The target is a bacterial DUF2249 domain-containing protein.

Target sequence: MEIQLDVSMLEPCEPLEQVLEAIGKLASGDYLRVFHRREPHLLYPMLEKCGFSWQCLDDSSGGYEIYIWKSGDVTAARDVAAATP

Starting nanobody, numbered sequentially along the chain: QVQLQESGGGLVQPGGSLRLSCAASGTILSTNSVGWYRQAPGKERELVASIIFSRFIFYAESVEGRFTISRDNVKNTLYLQMNSLKPEDTAMYYCRDIKTKSWGQGTQVTVSS

A model of the two together, with the target as the first chain:
Amino acid sequence: MEIQLDVSMLEPCEPLEQVLEAIGKLASGDYLRVFHRREPHLLYPMLEKCGFSWQCLDDSSGGYEIYIWKSGDVTAARDVAAATP
Amino acid sequence: QVQLQESGGGLVQPGGSLRLSCAASGTILSTNSVGWYRQAPGKERELVASIIFSRFIFYAESVEGRFTISRDNVKNTLYLQMNSLKPEDTAMYYCRDIKTKSWGQGTQVTVSS
Repeated sequence: MEIQLDVSMLEPCEPLEQVLEAIGKLASGDYLRVFHRREPHLLYPMLEKCGFSWQCLDDSSGGYEIYIWKSGDVTAARDVAAATP
Repeated sequence: QVQLQESGGGLVQPGGSLRLSCAASGTILSTNSVGWYRQAPGKERELVASIIFSRFIFYAESVEGRFTISRDNVKNTLYLQMNSLKPEDTAMYYCRDIKTKSWGQGTQVTVSS
């Protein structure tokens, strides 16, 4: 199931924190779709360390969409591939 | 009522060390996610160090190898050991309980010759 998280309007520091909270609750078969105003470079090493995979896509308005799922979750990975160009 | 109280800041010469403490009341510092942030004049507040999901420790690149985050669950206290301090580390340092979205009032660290 796609879990949407829009952090594009949050104050500095809060986007990272909300993503971390959301992935901590992510169930098998689910993936997170994050809407972010800036590319969150600090997030990626944290995702790798915590056992999460991601795909970052630019949107047409200068923002970013980051898809996040548990590494090794075949169902989530397939659903992300189907949901992305 | 959640209260976070930072202490241990001060004036130190480059290369010096400080240890910051953050004592919590009205909450148990979560075993999930807590951290230290800092804000220098004219800059955005930035993450310095964190403990994520009660076990994953992360540092900003600018402080890795020099700073150490730790906690004492019995004392409900978060620590930041800061070694090899540089003038660029001058900032107000804040304790953050990410679960409760709480901030402390901050402790000033000034590194100057």

Every structure and every change in binding described here is computed, not measured.

Built into the starting nanobody, S33V+S50T is predicted to tighten binding. In CDR1, Ser33 has no lasting contact with the target, whereas valine rests against the target's Leu20. Position 50, in CDR2, only grazes the target's Met46 as either serine or threonine, and the binder's Trp103 picks up a contact with Cys13. The new hydrophobic contacts plausibly explain the gain, though neither substitution is tested alone. This design becomes the template, the sequence on which further substitutions are made.

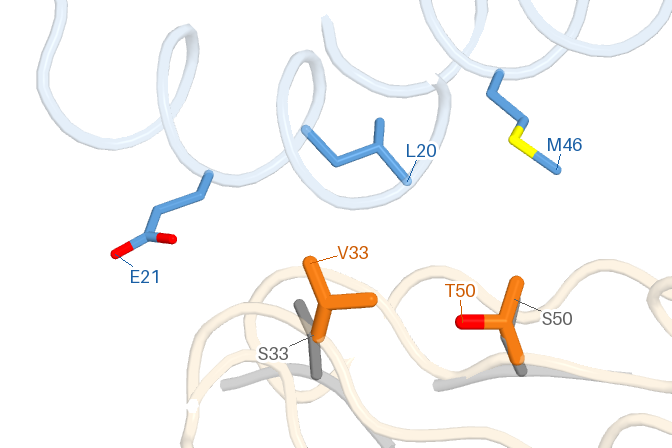
S33V+S50T beside the target's Leu20, Glu21 and Met46, with old side chains in gray, new ones in orange and target residues in blue. Here and below, any dashes link polar atoms that lie close in one sampled model; the description keeps to bonds found in a majority of the models.

For F53L+R96Y, the computed verdict is strongly destabilizing for binding. In the template, Phe53 of CDR2 lies against the target's Ile23, Gly24 and Cys50, while Arg96 of CDR3 forms a salt bridge with Glu17. Leucine offers less surface than the ring, and tyrosine has no positive charge. The variant cannot be placed reliably on the target, so either loss could be responsible. Both substitutions are dropped.

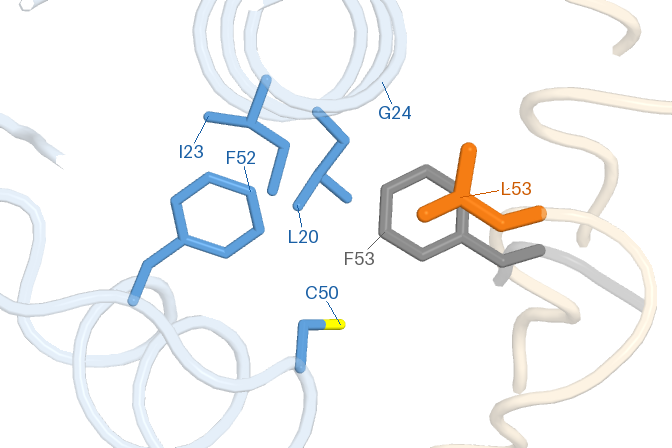
F53L near the target's Leu20, Ile23, Gly24, Cys50 and Phe52.

Introducing V33N+I52F raises the predicted affinity. The binder's Asn33 trades valine's contact with Leu20 for a hydrogen bond to the target's Glu21, a natural partner for an amide. In CDR2, Phe52 keeps isoleucine's contacts with the target's Leu20, Met46 and Cys50 and also reaches Lys49. Its neighbor Phe53 now touches Leu20 too, so that leucine stays covered, although the binder's Arg45 and Trp103 lose Cys13. The pair is carried forward in the new template.

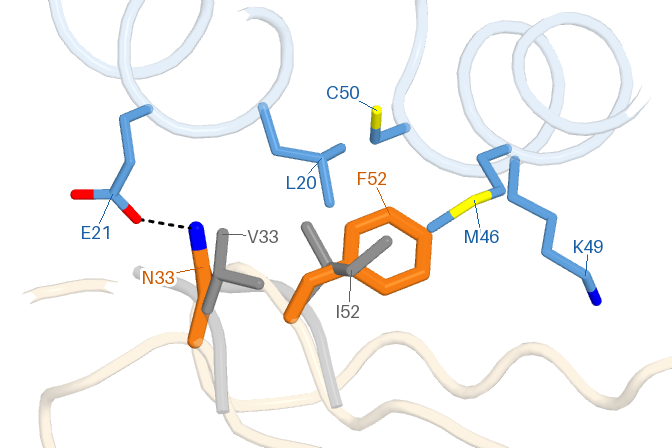
V33N+I52F with the target's Leu20, Glu21, Met46, Lys49 and Cys50.

With I28T+F52I, the nanobody probably binds about as tightly as before, by prediction. Position 28 in CDR1 makes no stable contact either way. The restored Ile52 touches the target's Leu20 and Cys50 but gives up Met46 and Lys49, while the binder's Phe58 leaves Leu42 and gains Lys49 and Cys50, perhaps compensating. Either hydrophobic residue seems to serve at 52, which hints that Asn33 mattered in the previous gain. The template is unchanged.

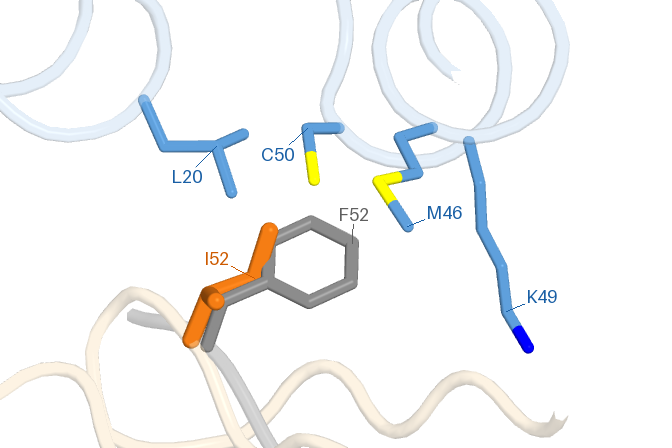
F52I among the target's Leu20, Met46, Lys49 and Cys50.

Engineered into the template, N33Y+F53Y sharply loosens modelled binding. Tyr33 leans on the target's Glu17 and Leu20 but forfeits the hydrogen bond to Glu21. Tyr53 still meets Ile23, Gly24 and Cys50, and replaces a side-chain contact with Leu20 by hydrogen bonds to the backbone of Leu20 and Gly24. Elsewhere, the binder's Arg45 and Trp103 regain Cys13, and its Glu44 slips off Pro12. These exchanges do not readily explain so large a drop; crowding or the cost of burying a hydroxyl may contribute. Neither tyrosine is kept.

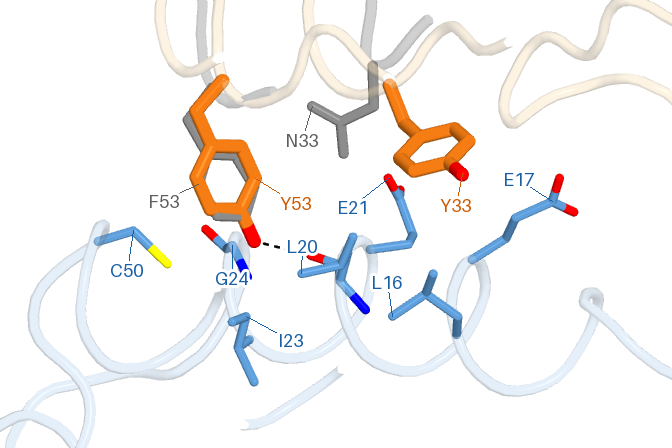
N33Y+F53Y near the target's Glu17, Leu20, Glu21, Ile23, Gly24 and Cys50.

The design carrying N33T+F56L comes out as heavily destabilizing in the prediction, and it is set aside. The template's Asn33 bonds to the target's Glu21, and its Phe56, in CDR2, sits against Lys49 and Cys50. Threonine may be too short to reach the glutamate, and leucine lacks a flat face to lay along the lysine's carbon chain. With no trustworthy model of this complex, both ideas remain inferences.

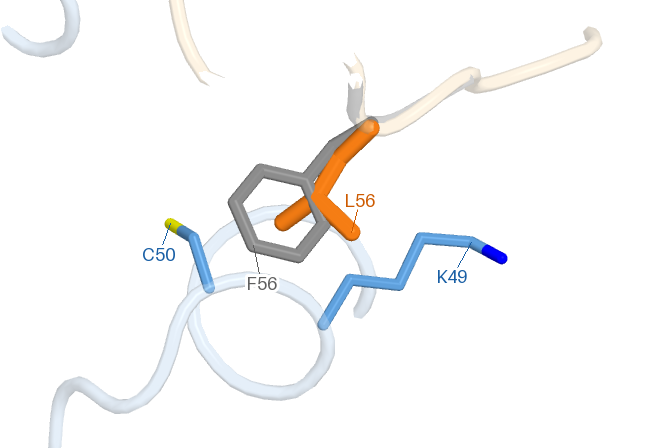
F56L, overlaid on the template's pose, beside the target's Lys49 and Cys50.

Putting F52D+F58W into the binder greatly lowers its expected affinity, and its position on the target becomes uncertain. Aspartate brings a charge to where Phe52 met the largely hydrophobic patch of Leu20, Met46, Lys49 and Cys50, which is probably costly. Tryptophan must fit a larger ring where Phe58 lay on the target's Leu42, Pro45 and Met46. Its share of the loss cannot be separated, and both phenylalanines stay.

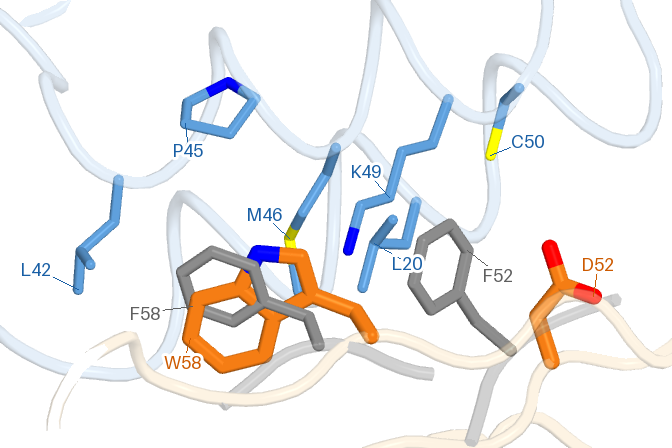
F52D+F58W against the target's Leu20, Leu42, Pro45, Met46, Lys49 and Cys50.

F53W+R96K likely leaves the binder holding the target far less tightly in the model, so it is not adopted. Trp53 retains Ile23, Gly24 and Cys50, reaches the target's own Phe52, and hydrogen-bonds to the backbone of Leu20 in place of the earlier side-chain contact. Lys96 preserves the salt bridge to Glu17, while the binder's Phe52 loses Lys49. So much survives that the contacts explain little. Tryptophan may be too bulky, or lysine a poor stand-in for arginine's broad guanidinium group.

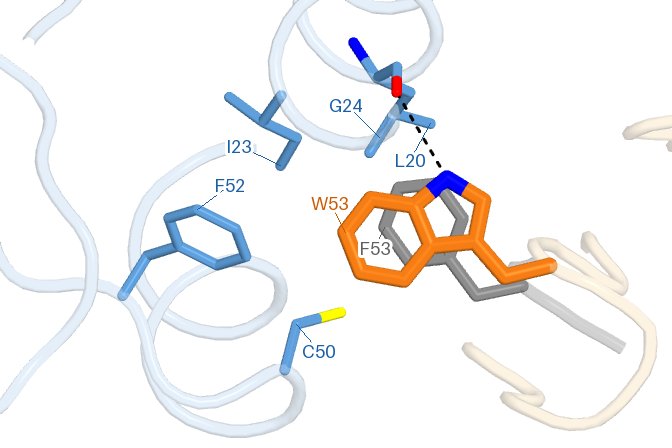
F53W with the target's Leu20, Ile23, Gly24, Cys50 and Phe52.

Added to the template, I57K+R96T is computed to weaken binding severely. Position 57 in CDR2 hydrogen-bonds to the target's Lys49 through the backbone, and lysine does this just as isoleucine does. Thr96, short and uncharged, only brushes Glu17, and the binder's Asn33 also loses its bond to Glu21. The missing salt bridge is the likeliest cause, though placing one lysine near another may not help. The template stands.

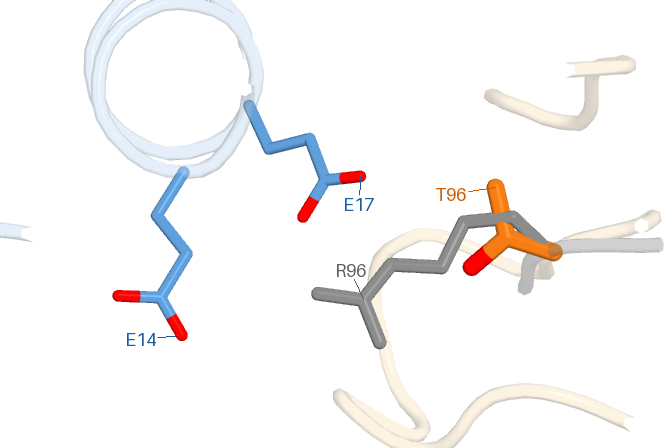
R96T near the target's Glu14 and Glu17.

The predicted verdict on R96V+K99S is a large loss of binding. Val96 has no lasting hold on the target, and position 99 in CDR3 merely swaps a glancing contact with Glu21 for one with Glu17. The binder's Asn33 and Tyr37 lose their hydrogen bonds to Glu21 and Glu17, and its Glu44 leaves Pro12. New contacts from Asn33, Lys101 and Trp103 do not make up for this. Arg96 may help hold the surrounding polar network together, and the design is discarded.

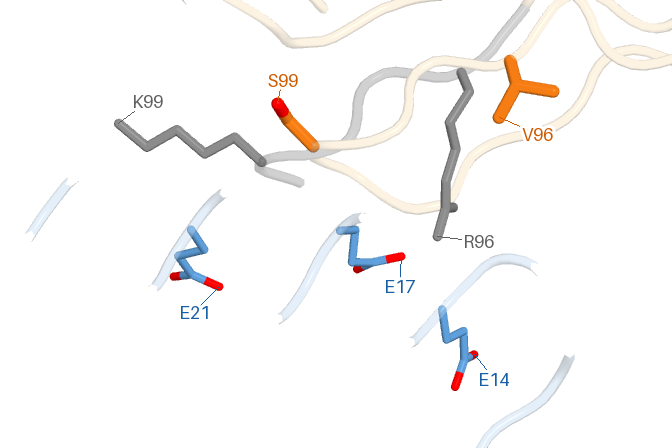
R96V+K99S beside the target's Glu14, Glu17 and Glu21.

Introducing F58V+R96K lowers the predicted affinity, and the template is retained. Val58 keeps the target's Leu42 and Met46 and gains Lys49, but no longer covers Pro45, whose ring suits an aromatic partner. Lys96 again bridges to Glu17, and the binder's Phe52 again loses Lys49. Either substitution could be at fault, but the milder drop suggests that tryptophan contributed to the loss with F53W+R96K.

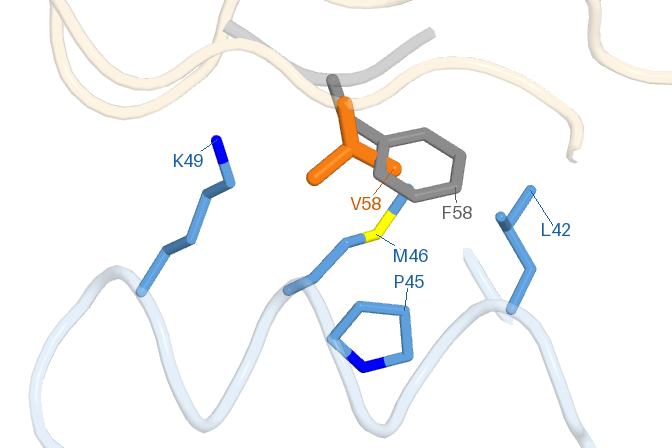
F58V facing the target's Leu42, Pro45, Met46 and Lys49.

With I98Y+K99R, the binder is expected to grip the target more tightly. In CDR3, Ile98 touches the target's Glu17 and Glu21, and the larger tyrosine keeps both while extending to Leu20. Arg99 skims Glu21 much as lysine did. The binder's Tyr37, Arg45 and Thr50 also settle against Glu17, Cys13 and Met46, respectively. Tyrosine, with a ring for the leucine and a polar tip suited to acidic surroundings, is the more plausible contributor, although it is not tested alone. This design is the new template.

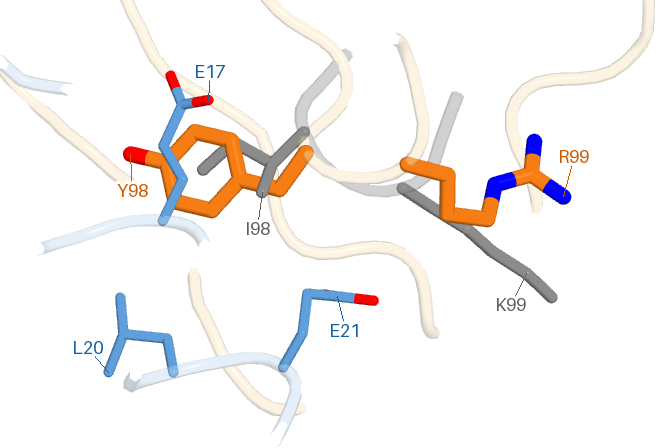
I98Y+K99R with the target's Glu17, Leu20 and Glu21.

Made in this template, R55I+K101P roughly preserves predicted binding. Position 55 in CDR2 does not engage the target with either side chain, and position 101 in CDR3 exchanges a faint contact with Gln18 for one with Glu14. The binder's Phe53 reaches the target's Phe52, and Ile57 recovers its backbone hydrogen bond to Lys49, without a net gain. Both substituted positions appear peripheral, and the pair is not carried forward.

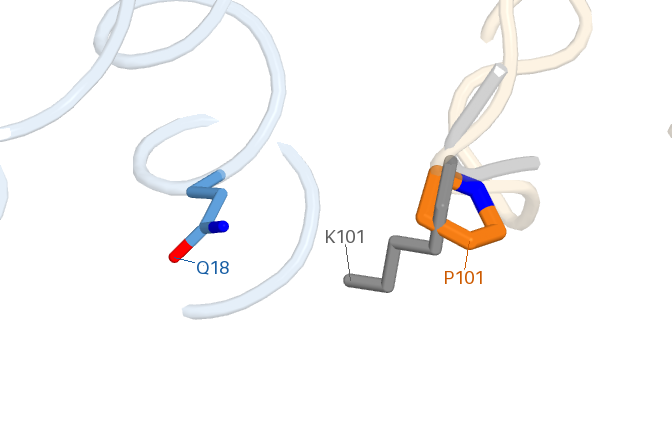
K101P near the target's Gln18.

For I57V+R96D, the calculation points to strong destabilization, with no dependable placement of the binder. The template's Ile57 only grazes the target's Lys49, so trimming it to valine seems minor. Aspartate at 96, however, replaces the salt-bridge partner of Glu17 with a like charge. Repulsion is the probable explanation, and the template stays.

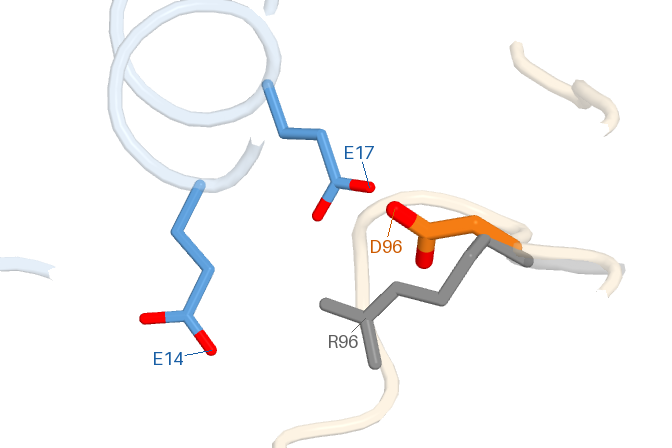
R96D, overlaid on the template's pose, near the target's Glu14 and Glu17.

Introducing R55I+I57T keeps the modelled affinity about where it was. Ile55 again stays clear of the target, while Thr57 makes the backbone hydrogen bond to the target's Lys49 already seen with isoleucine and lysine. A bond made by the main chain asks little of the side chain, which may explain the tolerance. Neither substitution is retained.

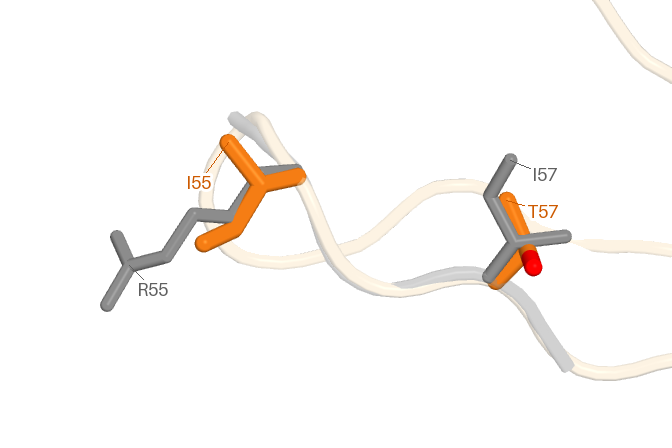
R55I+I57T, with no target residue close enough to be drawn.

F56I+F58M probably leaves the nanobody binding much less tightly, according to the prediction. It removes the ring that lies on the target's Lys49 and Cys50 along with the one that covers Leu42, Pro45 and Met46. Both replacements are hydrophobic, yet no convincing binding arrangement emerges. This stretch of helix seems to need aromatic shape at one or both positions, and the template keeps its rings.

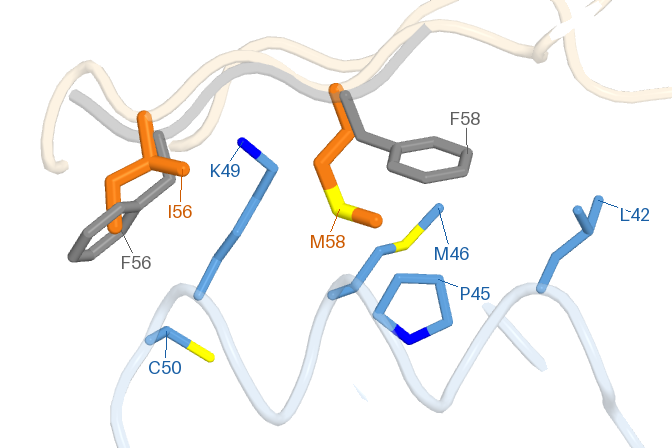
F56I+F58M, overlaid on the template's pose, with the target's Leu42, Pro45, Met46, Lys49 and Cys50.

Engineered into the template, R96E+Y98N drastically loosens predicted binding and leaves the binder's placement unresolved. Glutamate at 96 would face the target's Glu17 with the same charge, and asparagine is probably too small to span Glu17, Leu20 and Glu21 as Tyr98 does. The result fits the other losses at position 96, though both changes may count. The design is dropped.

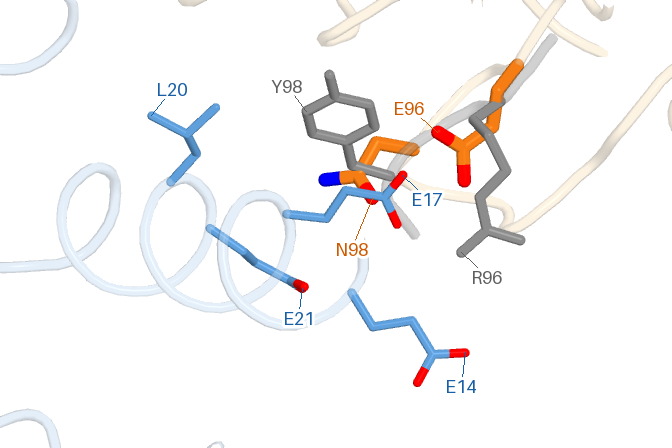
R96E+Y98N near the target's Glu14, Glu17, Leu20 and Glu21.

The best design overall is therefore the template made with I98Y+K99R, which differs from the start by S33N+S50T+I52F+I98Y+K99R. It is predicted to bind far better than the starting nanobody, and its interface is modelled with confidence.

Final sequence: QVQLQESGGGLVQPGGSLRLSCAASGTILSTNNVGWYRQAPGKERELVATIFFSRFIFYAESVEGRFTISRDNVKNTLYLQMNSLKPEDTAMYYCRDYRTKSWGQGTQVTVSS

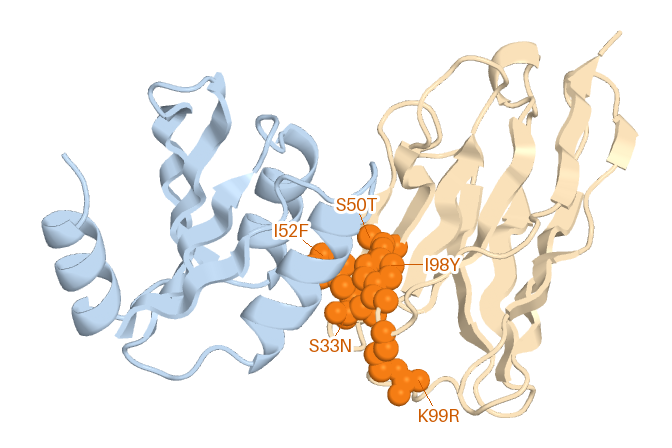
The whole final complex, with the target in pale blue, the binder in pale orange and the side chains that differ from the start as orange spheres.

For this target, the predictions favor a hydrophobic CDR2 laid across the helical patch of Leu20, Ile23, Gly24, Leu42, Pro45, Met46, Lys49 and Cys50. Phenylalanine is preferred at binder positions 53, 56 and 58, and either phenylalanine or isoleucine suits 52. The target's neighboring acidic residues favor arginine at 96 for Glu17, asparagine at 33 for Glu21 and tyrosine at 98 to span both and Leu20. The framework completes the modelled interface, although its contacting residues were never varied: Tyr37 bonds to Glu17, Glu44 pairs with Arg38, Trp103 bonds to Glu14, and Tyr37, Arg45 and Trp103 surround Cys13.

Binder positions 28, 55, 57 and 101 appear to tolerate some change. The predictions argue against replacing Arg96, even with lysine and, on chemical grounds, especially with an acid, and against putting a charge at 52 or resizing the rings at 53, 56 and 58. Because every substitution was made as part of a pair, these preferences are firmest where different pairings agree, as they do for Arg96 and Phe53.